Engineer: The binder covers an acidic helix, neighbouring strands and a glycine-rich loop on an SCP2 sterol-binding domain-containing protein from Myxococcia.

The target is: MMSDLTPQEIFEERIAEGLRKNPDEAKRINAVFQFKISGPDGGDWVVDLTVPEVREEVATDAQCTVTMRDKDFVDMVEGTLAPTQAFMTGKLGVDGDIGLAMKLQAIFNLQG

The starting antibody Fv is: VH: EVKLVESGGGLVKPGGSLKLSCAASGFDISQFRMSWIRQTPEKRLEWVATIRALSGDTYYPDSVKGRFTISKDNARNTLYLQMSSLRSGDTALYYCTRPSPGGHGLAVWGQGTTVTVSS VL: DVLMTQTPLSLPVSLGDQASISCRSSQSLQSSSRLNRFEWYLQKPGQSPKLLIYKVSERFSGVPDRFSGSGSGTDFTLKISRVEAEDLGVYYCFQKIGAQLTFGSGTKLEIK

Predicted complex (target, then binder):
């Protein structure tokens, strides 16, 4: 199925709403994630779980940087690409604290 | 103090080339998506180039694609616009811009540098 | 061809009047994330453009509350409840869709 969902919509609507609704759960992770999304619908987003908030910018203090193409990111968030599969096939790049990378699904599963 | 200062504009003949610079101060250019916007003599605002902060991906409208190249030098905190095959329609005041933190709106603009393409 | 059409092109007013500026986009903003990239700018004489309104209706820092924005889909409006001399200049609407940045045709607000 061709999804109309974009990385911008995921970050700025779904994740942002999840952070707003579950701020204590977000703050428990207590980390700053940088997302580097390539492709026509890509961009640079920060998920700052310490505030919490989502920003389209580059963080100076990110502990974990996640790199994906726009389409692969959407597939992963929608559940058609498992995070472990994305990592093993090179579609998901992680730089920094790999333990924090294991919390990506918790971030995506925050209520939207 | 967050500031952008453009330079390198001037008079150039059609078919010529020119390289614009945008010196940034008060922030780290590597942290932001940066764009060039031009203003025509008719006062229209036109987007001409964007470079993403991390990926370095560049984007251009069809009107300048293949003729203009945006680039940056993070060590010098400077954005560039290399223009070639210039046409009279490229005559404009060229601004560099930076978004607000959080990515909403073009919050910082320089004063612009004028490019005049005339025979 | 203009993708964002503003009306009127020139709006003569007396100080203290209410002013209304319309912007029509040739591209419907179907998602809230695209609406989050609809903005208004003011360029005063001899100055660079300045951000007034972002996310359709959010005033940027320092912008007086006499400015308000509204709209959805293809039709957007900027209103100034009581025009002051410092409000004179050219107003531009703006949208970002993917990587494309598009400004409206401009509306000059000037004294009768």

Analyst: All structures and outcomes here are computed, not measured. Numbering runs sequentially along each chain. H: and L: mark the antibody's heavy and light chains, and unprefixed residues are the target's. Each variant is compared with the reference, the best design so far.

Engineer: What about H:arginine 52 to lysine with L:glycine 98 to arginine? H:Arg52, in CDR-H2, hydrogen-bonds to the Gly39 and Gly42 backbones and lies against Gly43. L:Gly98, in CDR-L3, grazes Pro40 and Asp41.

Analyst: This variant is predicted to bind worse. Its placement is uncertain, but lysine may not bridge two backbone groups as arginine can, or the new arginine may crowd the loop.

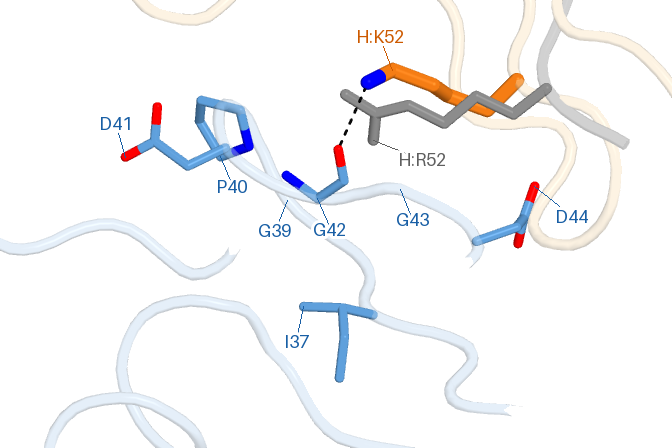
H:arginine 52 to lysine near Gly39, Gly42 and Gly43, with the old side chain gray, the new one orange and target residues blue. The close-ups each come from a single predicted structure, whose polar contacts are dashed; the text counts only contacts that most of the models share.

Engineer: And H:leucine 54 to tyrosine with L:arginine 37 to lysine? H:Leu54 rests on Gln34, Lys36, Asp44 and Val58, its backbone bonding to Asp44. L:Arg37, in CDR-L1, touches Gln8 and forms salt bridges with Glu12 and Glu56.

Analyst: Predicted binding is worse, with no reliable pose. Tyrosine may be too bulky, and lysine may struggle to span both glutamates.

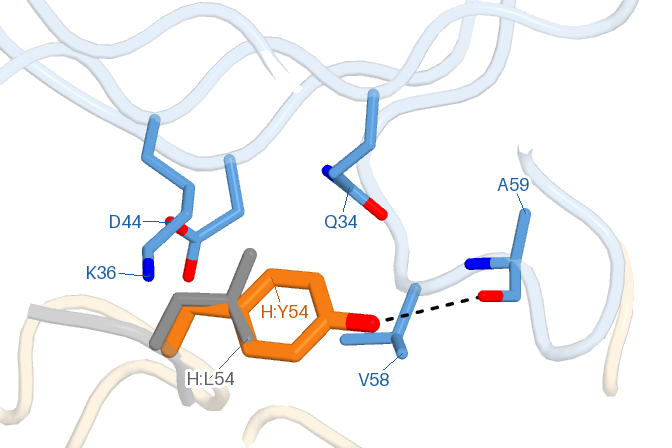
H:leucine 54 to tyrosine beside Gln34, Lys36, Asp44 and Val58.

Engineer: Take H:arginine 52 to glutamine, at the Gly39 loop, with L:serine 32 to arginine. That CDR-L1 serine hydrogen-bonds to Glu13.

Analyst: The pair is predicted to bind far better and becomes the reference. H:Gln52 keeps the Gly42 backbone bond, while L:Arg32 only brushes Glu12, Glu13 and Glu17. Positive charge may suit that acidic helix, but these sparse contacts don't explain so large a gain, and neither mutation can be credited alone.

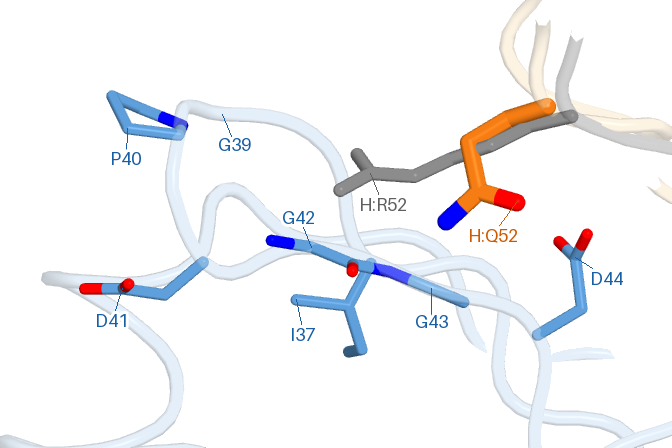
H:arginine 52 to glutamine near Gly39, Gly42 and Gly43.

Engineer: How about H:glycine 102 to leucine with L:serine 31 to alanine? In the new reference, the backbone of this CDR-H3 glycine bonds to Glu57, and the serine bonds to Glu13.

Analyst: That variant is predicted to bind far worse. Both hydrogen bonds vanish, leaving H:Leu102 skimming Glu56 and L:Ala31 skimming Asp4. Alanine has no hydroxyl, and a side chain at H:102 may push the loop off Glu57.

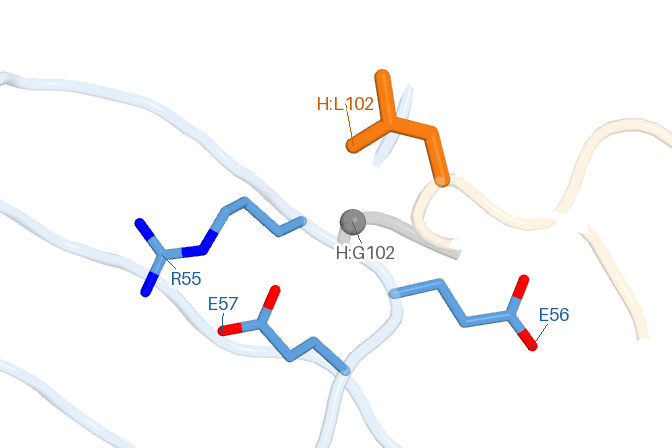
H:glycine 102 to leucine near Arg55, Glu56 and Glu57.

Engineer: Consider H:leucine 54 to glutamine, on the patch around Lys36, with L:isoleucine 97 to leucine. The isoleucine just reaches Gln8.

Analyst: The prediction is worse binding. H:Gln54 still meets Lys36, Asp44 and Val58 but loses Gln34 and the backbone bond, and L:Leu97 has no lasting contact. A branched hydrophobic side chain probably fits that patch better.

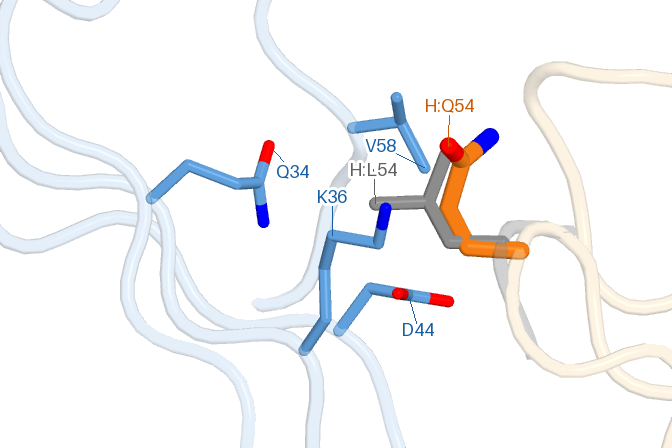
H:leucine 54 to glutamine beside Gln34, Lys36, Asp44 and Val58.

Engineer: What of H:glycine 102 to threonine with L:arginine 37 to lysine? They supply the Glu57 bond and the bridges to Glu12 and Glu56, respectively.

Analyst: Together they are predicted to bind far worse. All those links go, with H:Thr102 only grazing Glu56 and L:Lys37 grazing Gln8. Charge alone seems insufficient at L:37, perhaps because arginine's broad guanidinium group can engage two carboxylates at once.

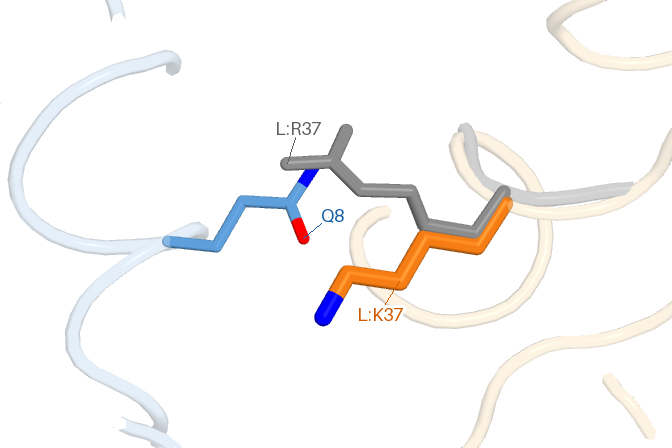
L:arginine 37 to lysine near Gln8, with the old binder laid onto the new pose.

Engineer: Suppose we pair H:glycine 102 to aspartate, again opposite Glu57, with L:serine 33 to aspartate. The serine lies against Gln8 and Glu13 and hydrogen-bonds to both.

Analyst: Modelled binding is far worse. H:Asp102 loses the Glu57 bond and just touches Glu56. L:Asp33 keeps Gln8 and bonds to Thr6, but leaves Glu13 and approaches the like-charged Glu9. New contacts of L:Asn36 with Glu13 and L:Ala99 with Pro40 don't compensate. Acidic side chains probably clash with this acidic surface.

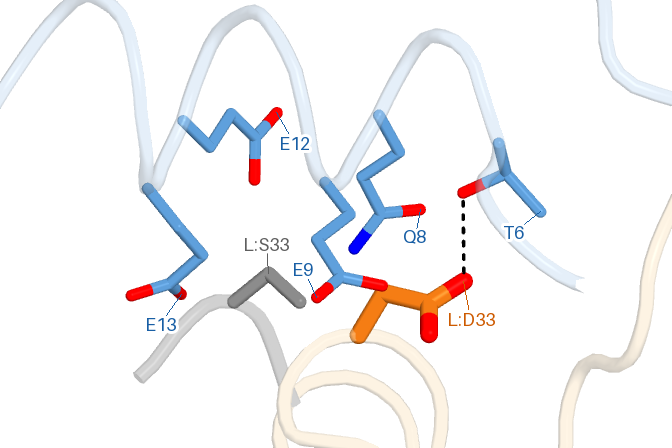
L:serine 33 to aspartate among Thr6, Gln8, Glu9, Glu12 and Glu13.

Engineer: And H:glutamine 31 to phenylalanine with H:serine 55 to aspartate? The glutamine, in CDR-H1, rests on Val58. The serine lightly touches Lys36, Ser38 and Asp44.

Analyst: This one is predicted to bind far worse, and its position on the target is unresolved. The ring may be too large, or the aspartate may repel Asp44.

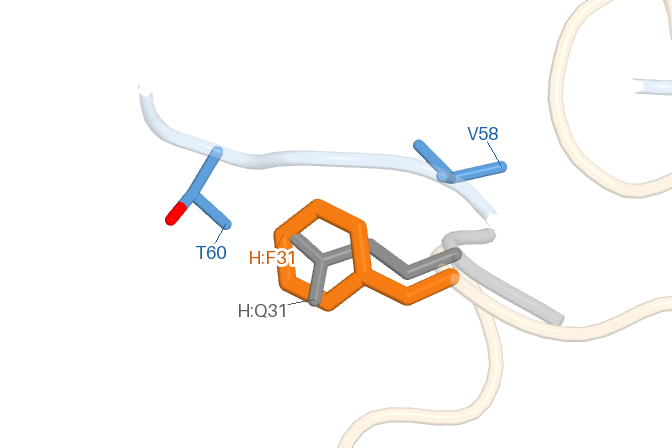
H:glutamine 31 to phenylalanine near Val58 and Thr60.

Engineer: What happens with H:leucine 54 to phenylalanine and H:serine 55 to asparagine, the neighbours facing Lys36 and Asp44?

Analyst: They are predicted to bind far worse. No dependable pose emerges, so I can only infer that enlarging both crowds CDR-H2 against the strands.

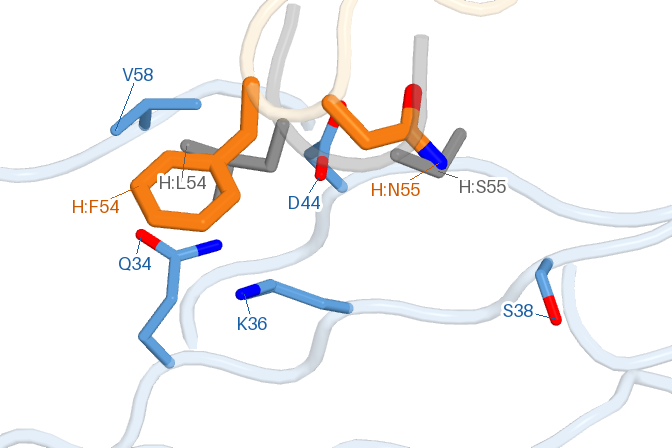
H:leucine 54 to phenylalanine and H:serine 55 to asparagine near Gln34, Lys36, Ser38, Asp44 and Val58.

Engineer: How does H:aspartate 57 to histidine fare with L:glycine 98 to aspartate? In the reference, H:Asp57 bonds to the Gly39 backbone, and the backbone of L:Gly98 bonds to Gln8.

Analyst: Far worse binding is predicted, without a trustworthy pose. Histidine may break the Gly39 bond, or L:98 may lack room for a side chain, which would also fit the earlier arginine there.

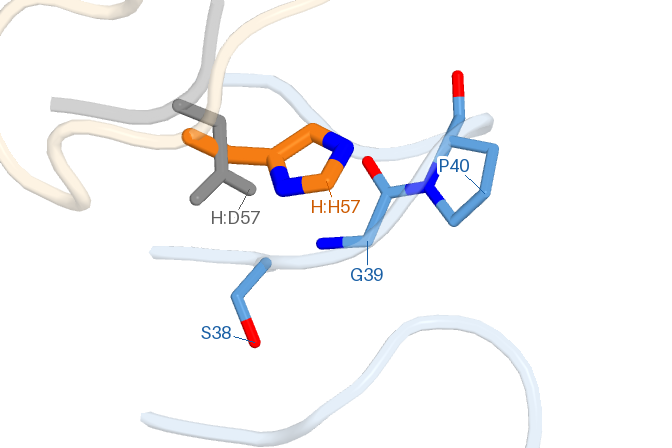
H:aspartate 57 to histidine beside Ser38, Gly39 and Pro40.

Engineer: Take H:leucine 54 to proline with H:serine 55 to glutamine. The leucine's backbone bonds to Asp44, which the serine brushes.

Analyst: The variant is predicted to bind far worse and cannot be placed with confidence. Proline has no backbone NH and restricts the loop's shape, so it may disrupt that bond. Glutamine may add crowding.

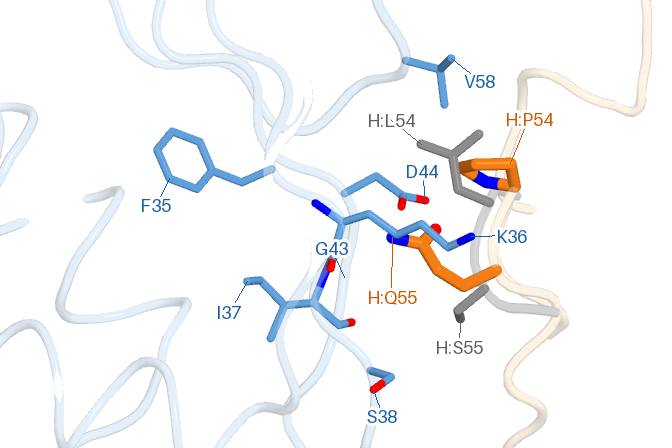
H:leucine 54 to proline and H:serine 55 to glutamine near Lys36, Ser38, Asp44 and Val58, with the variant laid onto the earlier design's pose.

Engineer: What about H:leucine 54 to tyrosine, over Lys36 and Val58, with L:serine 33 to asparagine, where serine holds Gln8 and Glu13?

Analyst: Binding is expected to be far worse, and the pose is unclear. Every replacement of H:Leu54 so far has lost ground, suggesting a close fit, though each came with another mutation. Here asparagine could also be too long for serine's bonds.

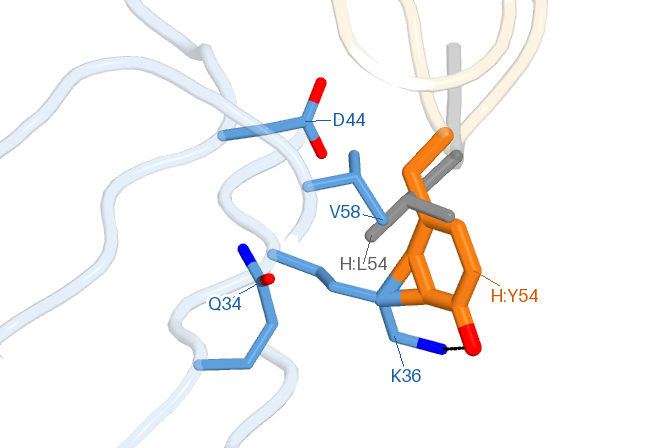
H:leucine 54 to tyrosine near Gln34, Lys36, Asp44 and Val58.

Engineer: And H:glutamine 31 to leucine with H:histidine 104 to tyrosine? The glutamine touches Val58, while the CDR-H3 histidine has no consistent contact.

Analyst: This variant is predicted to bind better, so both mutations enter the reference. H:Leu31 covers Val58 and Thr60, and H:Tyr104 just reaches Val54, though L:Ser33 stops packing against Gln8. Leucine plausibly suits the methyl groups of valine and threonine, but the tyrosine may contribute too.

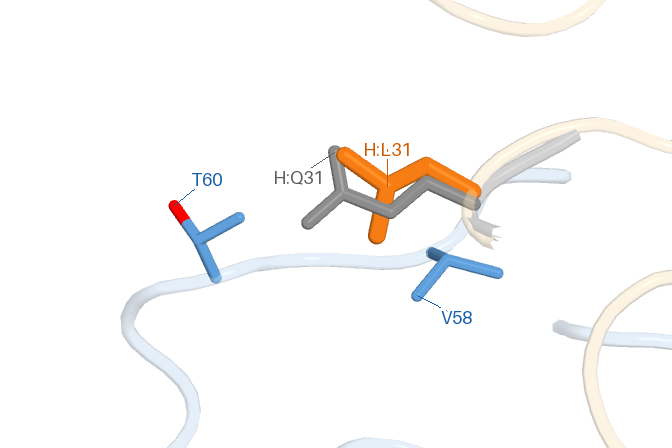
H:glutamine 31 to leucine beside Val58 and Thr60.

Engineer: What of H:proline 101 to lysine with L:lysine 96 to arginine? The proline grazes Glu57, and the CDR-L3 lysine forms a salt bridge with Glu56.

Analyst: The pair is predicted to bind better and is carried forward. L:Arg96 keeps the bridge, H:Lys101 still only grazes Glu57, and L:Ser33 settles against Gln8 again. Added positive charge or arginine's broader grip may help, though the contacts change too little to say which.

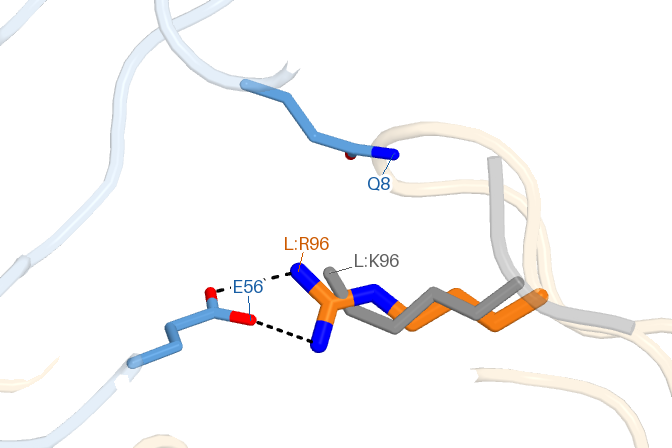
L:lysine 96 to arginine near Gln8 and Glu56.

Engineer: Which design is best overall?

Analyst: That one, which has a confidently modelled interface and is predicted to bind far better than the start. It carries H:Leu31, H:Gln52, H:Lys101, H:Tyr104, L:Arg32 and L:Arg96.

Its sequence is: VH: EVKLVESGGGLVKPGGSLKLSCAASGFDISLFRMSWIRQTPEKRLEWVATIQALSGDTYYPDSVKGRFTISKDNARNTLYLQMSSLRSGDTALYYCTRPSKGGYGLAVWGQGTTVTVSS VL: DVLMTQTPLSLPVSLGDQASISCRSSQSLQSRSRLNRFEWYLQKPGQSPKLLIYKVSERFSGVPDRFSGSGSGTDFTLKISRVEAEDLGVYYCFQRIGAQLTFGSGTKLEIK

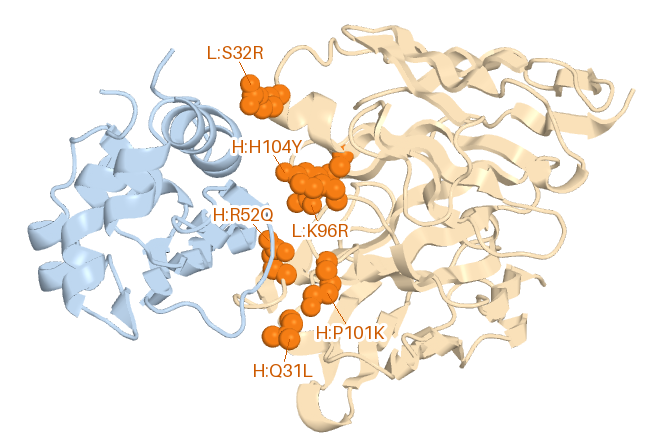
The whole final complex, with the target pale blue, the binder pale orange and side chains that differ from the start as orange spheres.

Engineer: So what does this target want from a binder?

Analyst: The predictions favor arginines around Glu56: H:Arg33, L:Arg96 and L:Arg37, which also bridges to Glu12. They favor leucine at H:54 on the strands and at H:31 over Val58 and Thr60, and a small hydroxyl at L:33 for Gln8 and Glu13.

Backbone hydrogen bonds complete the interface, from H:Ala53 and H:Leu54 to Asp44, H:Gly102 to Glu57, and H:Asp57 and H:Tyr59 to Gly39. H:Gln52 ends up resting on Gly43. L:Arg32 ends up near the like-charged Arg20, so its own value is uncertain.

Because mutations came in pairs, the cautions are inferences. The predictions favor keeping glycine at H:102 and L:98, and avoiding rings or glutamine at H:54, larger residues at H:55, lysine at L:37 and new negative charge facing the glutamates.